# Editing a nanobody against an Actinoplanes protein

The target is a DNA polymerase ligase N-terminal domain-containing protein from Actinoplanes, and the sequence used here may be a single domain of it.

Target sequence: MEPAFVLHDHRKPRPHFDLRLEEDGVLRSWAVPRGLPTDPARNRLAVAVPDHDLDHLTYTDADKSIADIGWWQEEDRNDKRIVFTLHGRDGSHRYALIHTDGVNWLLHRTKEQPR

The site on the target combines strand residues (A4, E22, I66, I69, W71, H87, G88), helical L57 and T58, and loop residues (M1, E2, P3, G70, R89, D90). It offers both nonpolar surface and charged side chains.

The binder is a 126-residue nanobody, numbered sequentially along the chain rather than by an antibody scheme.

Starting sequence: QVQLQESGGGLVMTGGSLRLSCAVSGRTSSVRAMAWFRQAPGKEREFVSGMSLSDGSTYSADSVKDRFTISRDKTKNTVYLQMNSLKPEDTAVYYCAASKISFARLLYRPAVYDYWGQGTQVTVSS

Predicted structure:
């Protein structure tokens, strides 16, 4: 059973994205102010936020739309990082979420990408 | 860019049948799922029936699953909705929709569909 992901495009309080990964029956979530990285040399901030219920996977309103959606696959994990692939609308892309301190993580696009 | 064109709507008596067609054109290789939705006046758009194009699996709302069948003709890039035993409560505008994902758990949600047709009116009279 593949777990779902959603990338929400959210306008409040300021424009940002929310990356949400289904895990253990909830949506584990990060605010990613600048969205998913496109350059392996340039990591982006990801701020851990409270989990959401699974109903939020397809939630939209006037200020929140779905920028991407699909399923995700864990590639590697330890206490500080999750390496994963997002299988979305426009193909598959691999990233790492790397915990730094508190709620702060880095979101990294890996050099090697799935075909 | 994907374009969807519905046809086959019209007026039919209670108990009758109609077949709706949805012609799919443009960048059709990006389409992973197709569905029919409907919207009656004053109501929200609701899921009717859908299909994953990867494995041909189909899903239908409980209210129509014994009466409506979604199908596909790959050679014509066309998806159909066969509607039998029609009732007045089936009266609505029917929309064809296409999604870039085929994740079955989500296919009944309008939010996961990236492309929509303009709709075709189905009116079922008593």
């Amino acid at each position: 059973m593949e777990p779902a992901f959603v990338l929400h495009d959210h306008r409040k309080p300021r424009p940002h994205f929310d990356l949400r990964l289904e895990e253990d029956g909830v949506l584990r979530s990060w605010a990613v102010p600048r969205g998913l990285p496109t350059d392996p040399a340039r990591n982006r901030l990801a701020v851990a936020v409270p989990d959401h219920d699974l109903d939020h996977l397809t939630y939209t309103d006037a200020d929140k739309s779905i920028a991407d959606i699909g399923w995700w696959q864990e590639e590697d994990r330890n206490d500080k990082r999750i390496v994963f692939t997002l299988h979305g609308r426009d193909g598959s892309h691999r990233y790492a979420l790397i915990h730094t301190d508190g709620v702060n993580w880095l979101l990294h696009r890996t050099k090697e990408q799935p075909r | 860019q994907v374009q969807l064109q519905e046809s086959g709507g019209g007026l039919v008596m209670t108990g009758g049948s109609l077949r709706l067609s949805c012609a799919v054109s443009g960048r059709t290789s990006s389409v992973r799922a197709m569905a029919w939705f409907r919207q009656a006046p004053g109501k929200e758009r609701e899921f009717v029936s859908g299909m994953s194009l990867s494995d041909g699996s189909t899903y239908s709302a409980d209210s129509v699953k014994d009466r409506f069948t979604i199908s596909r003709d790959k050679t014509k890039n066309t998806v159909y909705l066969q509607m039998n035993s029609l009732k007045p409560e089936d009266t609505a505008v029917y929309y064809c929709a296409a999604s870039k994902i085929s994740f079955a758990r989500l296919l009944y949600r309008p939010a996961v569909y990236d492309y929509w047709g303009q709709g075709t009116q189905v009116t079922v009279s008593s």

The nanobody meets the target through CDR3, its third variable loop. Binder I101, L106 and V112 gather around target I69, while F103 lies against target E2, A4 and W71. Binder R109 and A111 touch target T58. Binder K100, R105 and D114 form salt bridges with target D90, E22 and R89, respectively.

All structures and binding effects here are computed rather than measured, so they may be mistaken. Each mutant is made from the best design so far, called the current lead, and every edit is to the nanobody's CDR3.

## The contacts with target T58 and R89

The first mutant combines R109K and D114E, and predicted binding goes up. At binder position 109, lysine keeps the positive charge and rests on target T58 as arginine does. At 114, glutamate keeps the salt bridge to target R89 and now also lies against that residue. Its extra methylene group plausibly gives it a better reach, although this mutant cannot separate the two edits. Both are carried forward.

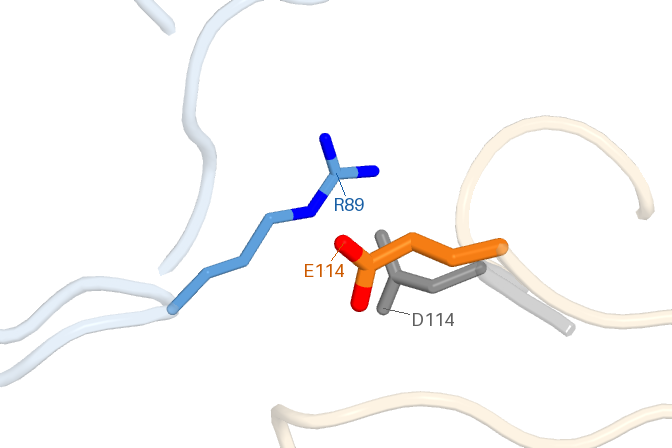
D114E beside target R89, with the old side chain in gray, the new one in orange and the target in blue. Only one of the repeated predictions is pictured each time, with dashes for its possible hydrogen bonds; a bond that most other predictions lack is treated as absent in the text.

## The aromatic ring near target A4 and W71

In simulations of the complex, the F103Y mutant is predicted to bind more favorably than the current lead. The binder's phenylalanine touches target A4, G70 and W71. Tyrosine retains A4 and W71, gives up G70 and gains a hydrogen bond to the backbone of target E2. The likely benefit is that its hydroxyl adds a polar anchor while the ring still covers nonpolar surface. Y103 joins the current lead.

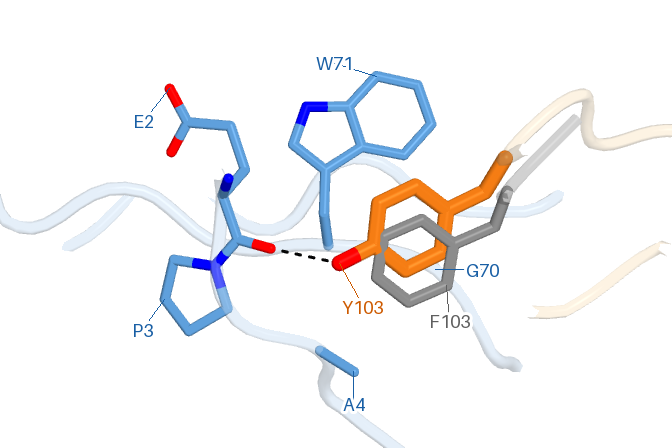
F103Y among target E2, P3, A4, G70 and W71.

## The salt bridges to target D90, R89 and E22

The mutant with K100R and E114F is predicted to underperform the current lead by a wide margin. In the lead, binder K100 pairs with target D90 and binder E114 with target R89, and both lean on R89. The mutant cannot be placed reliably on the target, so its contacts are unknown. Phenylalanine cannot form a salt bridge, which makes E114F a reasonable suspect, but arginine's bulkier tip at 100 could also matter. Neither edit is kept.

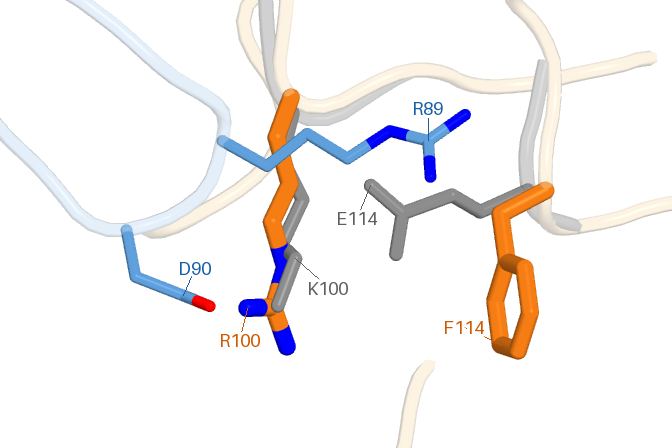
K100R and E114F laid onto the earlier design's pose, beside target R89 and D90.

If we introduce K109R and E114D, the prediction is looser binding. These edits restore the starting residues while leaving Y103 in place. Binder R109 still touches target T58, and D114 still forms the salt bridge to target R89 but loses the additional packing. Binder I101 also shifts its contacts, leaving target G70 and W71 for R89. The result agrees with the first mutant, and K109 and E114 stay.

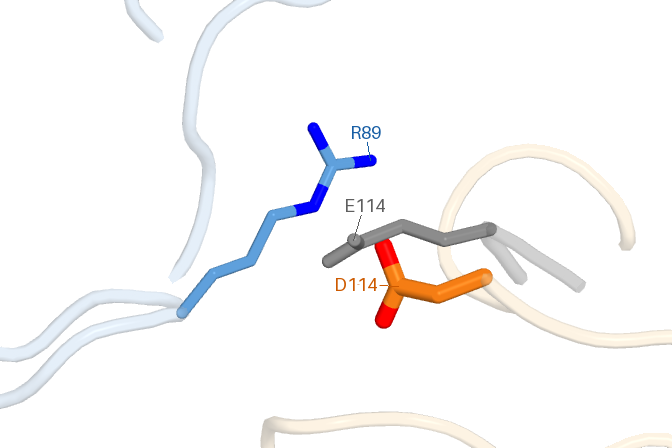
E114D next to target R89.

With R105L, predicted binding goes down sharply. Binder R105 lies along target M1 and forms a salt bridge with target E22. Leucine preserves the M1 contact but has no charge to offer E22, and binder A111 also loses touch with target T58. Nonpolar contact alone appears to be a poor substitute for the charge pair, so the edit is dropped.

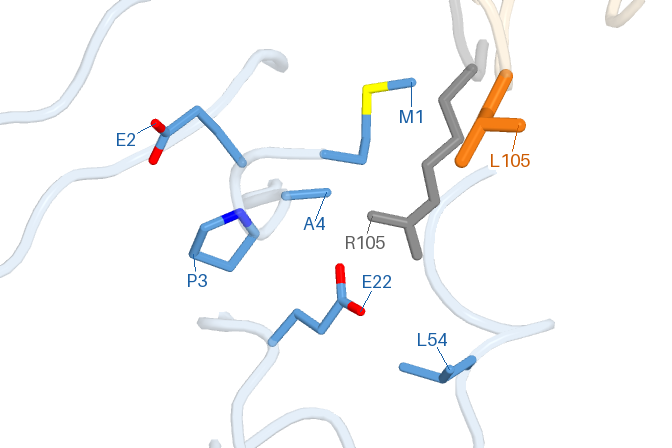
R105L with target M1, E22 and nearby residues.

## The surface around target I69

In the modelled complex, the V112G mutant binds far less favorably than the current lead. Binder V112 only grazes target T58, I69 and R89, and glycine makes no lasting contact, so direct packing hardly explains so large a loss.

The changes spread along the loop. Binder A111 loses its backbone hydrogen bond to target R89, I101 trades target G70 and W71 for R89, and Y103 gains a hydrogen bond to the backbone of target A4. Valine restricts backbone motion and glycine frees it, so V112 may help hold CDR3 in shape. The lead keeps its valine.

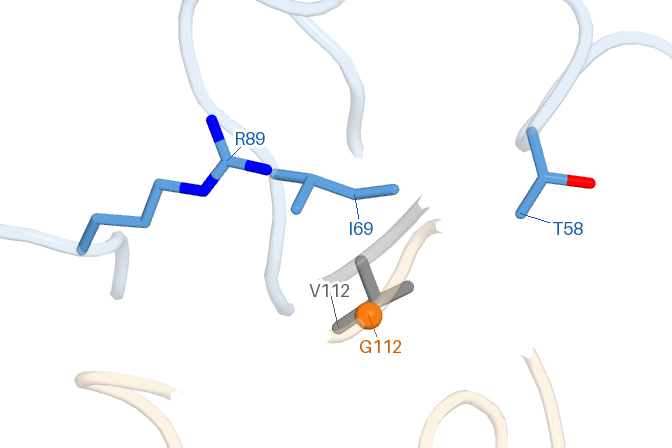
V112G near target T58, I69 and R89.

## The charges facing target E22 and R89

The computed binding of the mutant with R105S and E114N falls far short of the current lead's. The edits put short, neutral side chains where the binder had partners for target E22 and R89. No dependable bound arrangement emerges, so the explanation rests on chemistry: serine and asparagine can form hydrogen bonds, but neither can replace a salt bridge. Both edits are discarded.

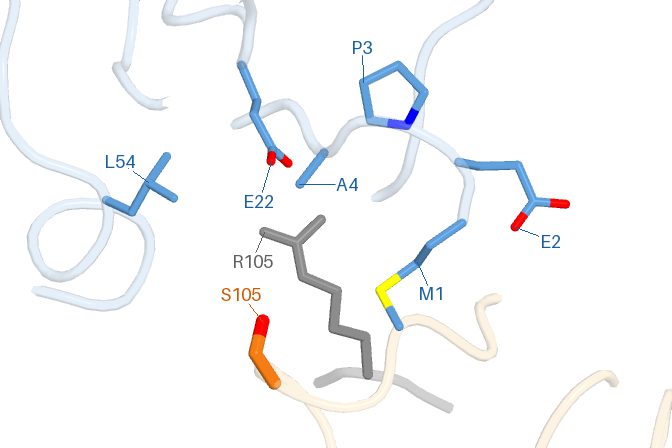
R105S with target M1, E2, P3, A4, E22 and L54.

## The nonpolar surface from target W71 to L57

If we introduce I101V and S102Y, we see tighter predicted binding. Binder I101 touches target I69, G70, W71 and G88, whereas the smaller valine touches W71, G88 and R89. Position 102 only brushes target W71, whether it holds serine or tyrosine. Elsewhere, binder V112 settles against target I69, and A111 loses its backbone hydrogen bond to target R89.

A smaller residue at 101 may let the loop seat differently, but the contacts offer no clear cause, and neither edit can take the credit alone. Both enter the current lead.

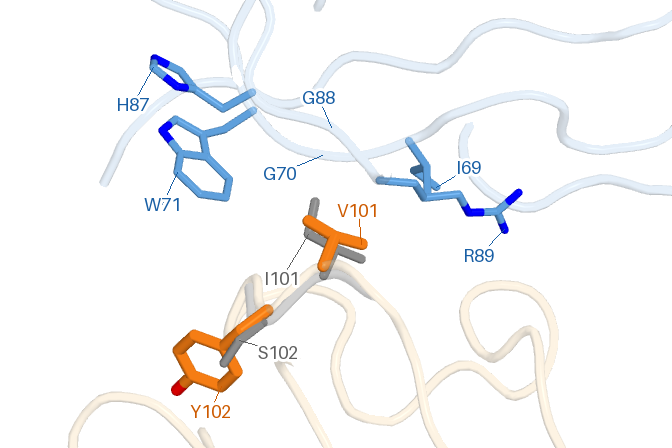
I101V and S102Y beside target I69, G70, W71, H87, G88 and R89.

With L106V and A111L together, predicted binding drops steeply. In the lead, binder L106 spans target L57 and I69, a nonpolar setting well suited to leucine, and A111 sits against target T58. The mutant's position on the target is uncertain. Valine may be too short to span the same surface, leucine may crowd position 111, or both. The lead is unchanged.

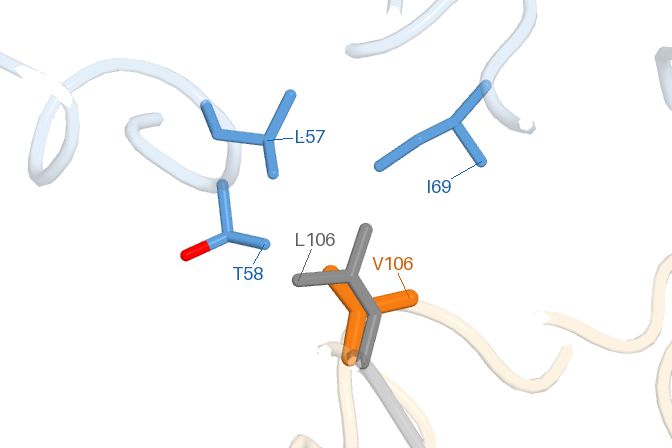
L106V with target L57, T58 and I69.

## The target's N-terminus and E22

The R105A mutant is predicted to bind much less favorably than the current lead. Even alanine maintains contact with target M1, but the salt bridge to target E22 disappears. A small nonpolar residue thus fares poorly here, as the larger leucine does, which points to the missing charge as the shared problem. R105 stays.

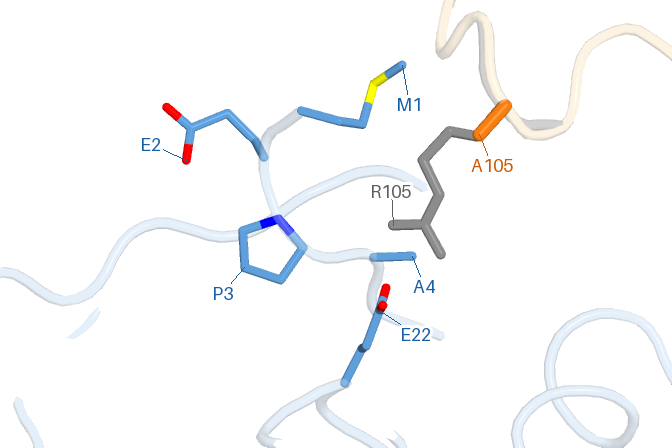
R105A with target M1, E2, P3, A4 and E22.

The mutant with Y102F and R105M is predicted to underperform the current lead badly. At binder position 102, either ring makes only glancing contact with target W71. At 105, methionine is long and flexible like arginine and still lies on target M1, but it cannot pair with target E22. The single edits at 105 make that the likelier cause, though a cost from Y102F cannot be excluded. Neither edit is retained.

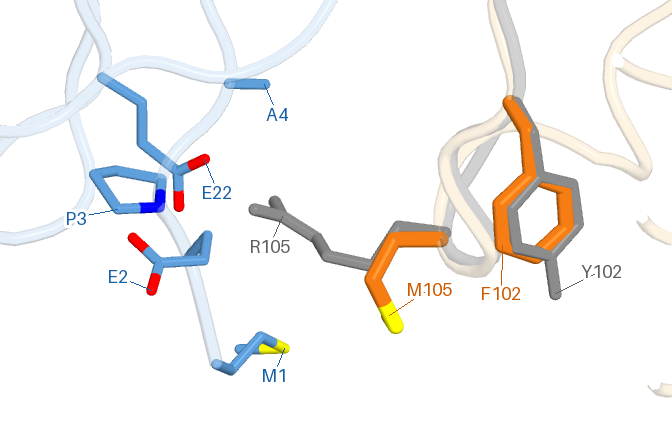
R105M and Y102F, shown with target M1, E2, P3, A4 and E22.

## The contacts with target D90, L57 and I69

If we introduce K100P and L106H, the expected result is much looser binding. In the lead, binder K100 pairs with target D90, and L106 covers target L57 and I69. There is no trustworthy model of the mutant's contacts, but either edit could do harm. Proline removes the charge and constrains the backbone, while histidine brings a polar ring to a nonpolar patch. Both are set aside.

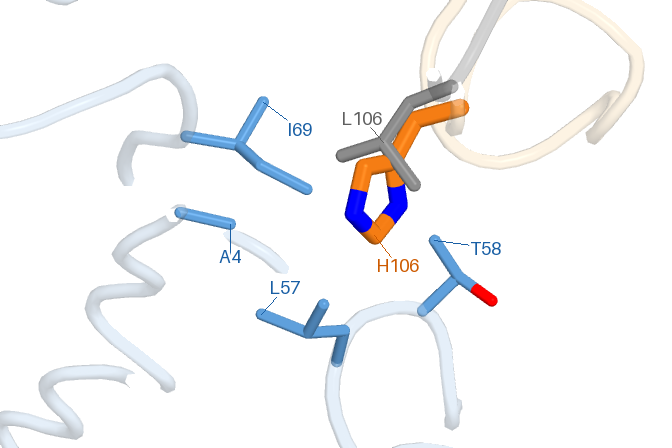
L106H laid onto the earlier design's pose, near target A4, L57, T58 and I69.

## The W71 patch and the helix at target T58

With Y103N, computed binding goes down a long way. In the current lead, binder Y103 touches target M1, A4, G70 and W71 and hydrogen-bonds to the backbone of target E2. Asparagine scarcely reaches E2 and A4, and binder V112 also comes away from target I69. A polar group seems insufficient without the ring's reach and broad surface. Y103 is kept.

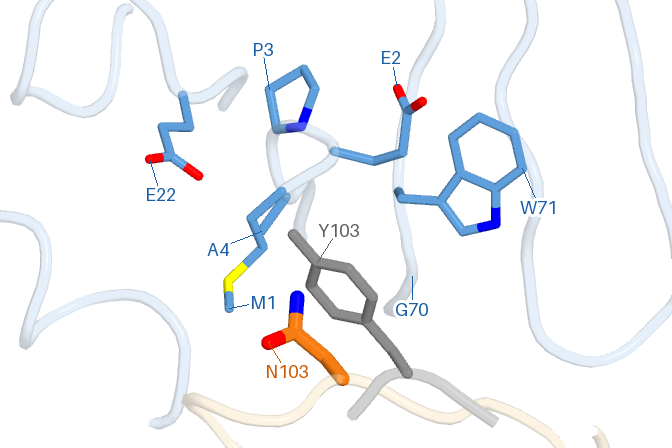
Y103N among target M1, E2, A4, G70, W71 and their neighbors.

In the modelled complex, the A111E mutant binds about as favorably as the current lead. Alanine and glutamate both rest on target T58, and the new charge gains no salt bridge. Position 111 can evidently accept a longer side chain. That shifts some suspicion toward L106V in the earlier pairing with A111L, although glutamate and leucine need not behave alike. The lead retains A111.

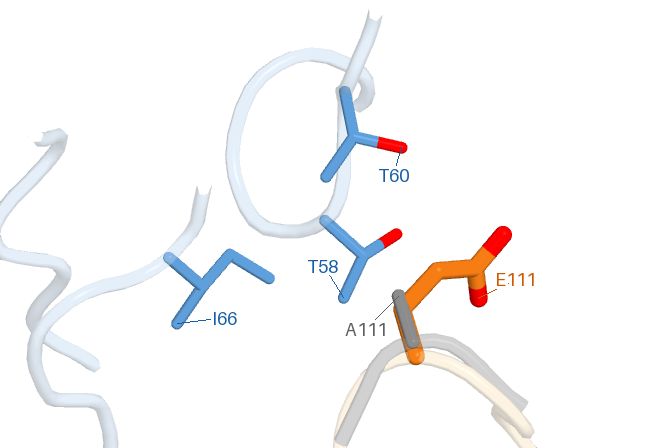
A111E beside target T58, T60 and I66.

The modelled binding of the mutant with V101F and Y103F lags far behind the current lead's. Binder V101 touches target W71, G88 and R89, while the larger phenylalanine touches G70 and W71. At 103, the hydrogen bond to target E2 is lost, and the ring keeps only its contact with target A4. Binder V112 also leaves target I69.

Y103F reverses an edit that helps on its own, so it probably contributes. A bulky ring at 101 may also displace its neighbor, but the effects are not separated. Neither edit goes forward.

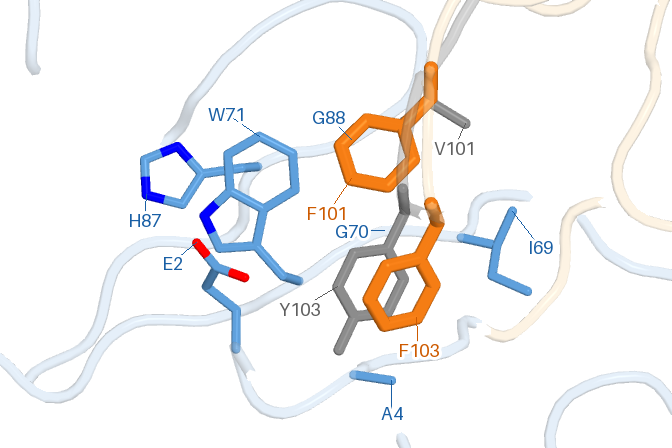
Y103F and V101F with target E2, A4, I69, G70, W71, H87 and G88.

If we introduce K109R alone, predicted binding holds about steady. Both side chains lie against target T58, and the lead keeps K109. This helps us interpret the mutants that change 109 and 114 together. If lysine and arginine are similarly interchangeable in those earlier backgrounds, the advantage probably comes from glutamate over aspartate at 114.

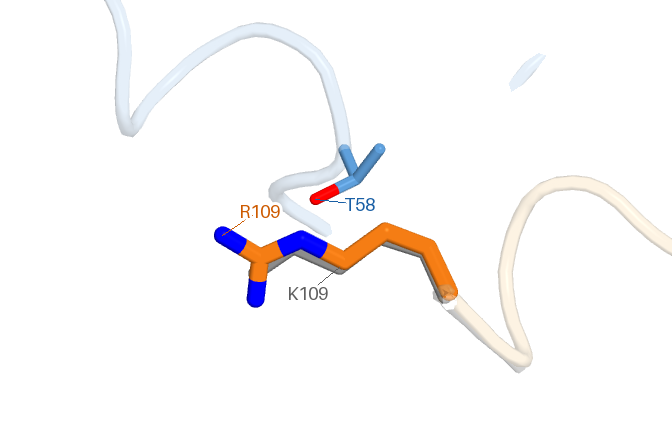
K109R next to target T58.

## The polar contacts at target E2 and E22

With Y103F and R105L combined, predicted binding falls heavily. The edits remove the hydroxyl of binder Y103, the likely partner for the backbone of target E2, and the charge that pairs with target E22. The mutant has no reliable placement from which to read new contacts. Its outcome is consistent with the single edits at both positions, and the current lead stands.

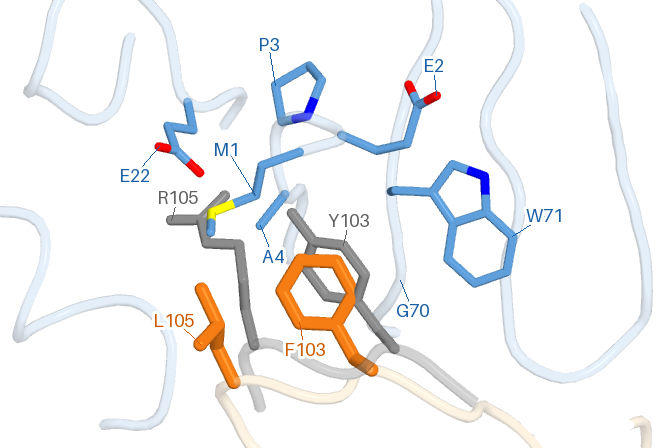
Y103F and R105L among target M1, E2, A4, E22, W71 and their neighbors.

## The whole interface

The best design carries I101V, S102Y, F103Y, R109K and D114E. It is predicted to bind far better than the starting nanobody, and its interface is modelled with confidence.

Final sequence: QVQLQESGGGLVMTGGSLRLSCAVSGRTSSVRAMAWFRQAPGKEREFVSGMSLSDGSTYSADSVKDRFTISRDKTKNTVYLQMNSLKPEDTAVYYCAASKVYYARLLYKPAVYEYWGQGTQVTVSS

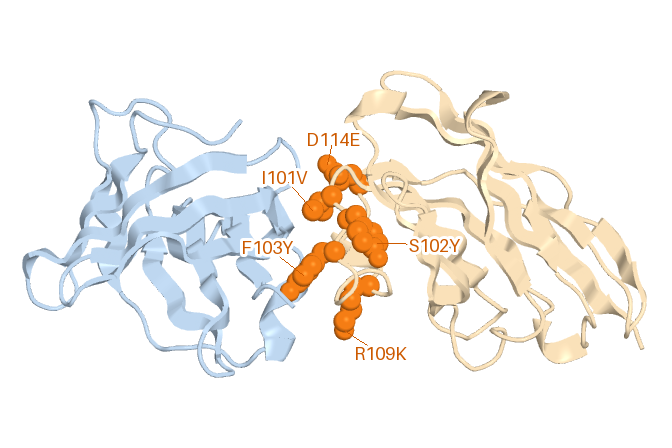
The whole final complex, with the target in pale blue, the binder in pale orange and the side chains that differ from the start as orange spheres.

The predictions favor a CDR3 that covers the target's nonpolar surface and complements the charges around it. Binder position 105 has the strongest evidence: arginine pairs with target E22, and every mutant with a neutral replacement does far worse. Position 103 favors tyrosine, which combines a ring against target A4 and W71 with a hydrogen bond to the E2 backbone. Glutamate appears to be the best tested partner for target R89 at 114.

Lysine at 100, facing target D90, and leucine at 106, on target L57 and I69, are also worth keeping, though that evidence comes from paired edits. Binder V101 and Y102 are favored as a pair, and valine is strongly preferred to glycine at 112. There is more freedom beside target T58, where 109 accepts lysine or arginine and 111 accepts alanine or glutamate.

The predictions argue against removing the salt bridges, stripping the ring or hydroxyl from Y103, or assuming that a residue with light contacts, such as V112, can be cut back without cost.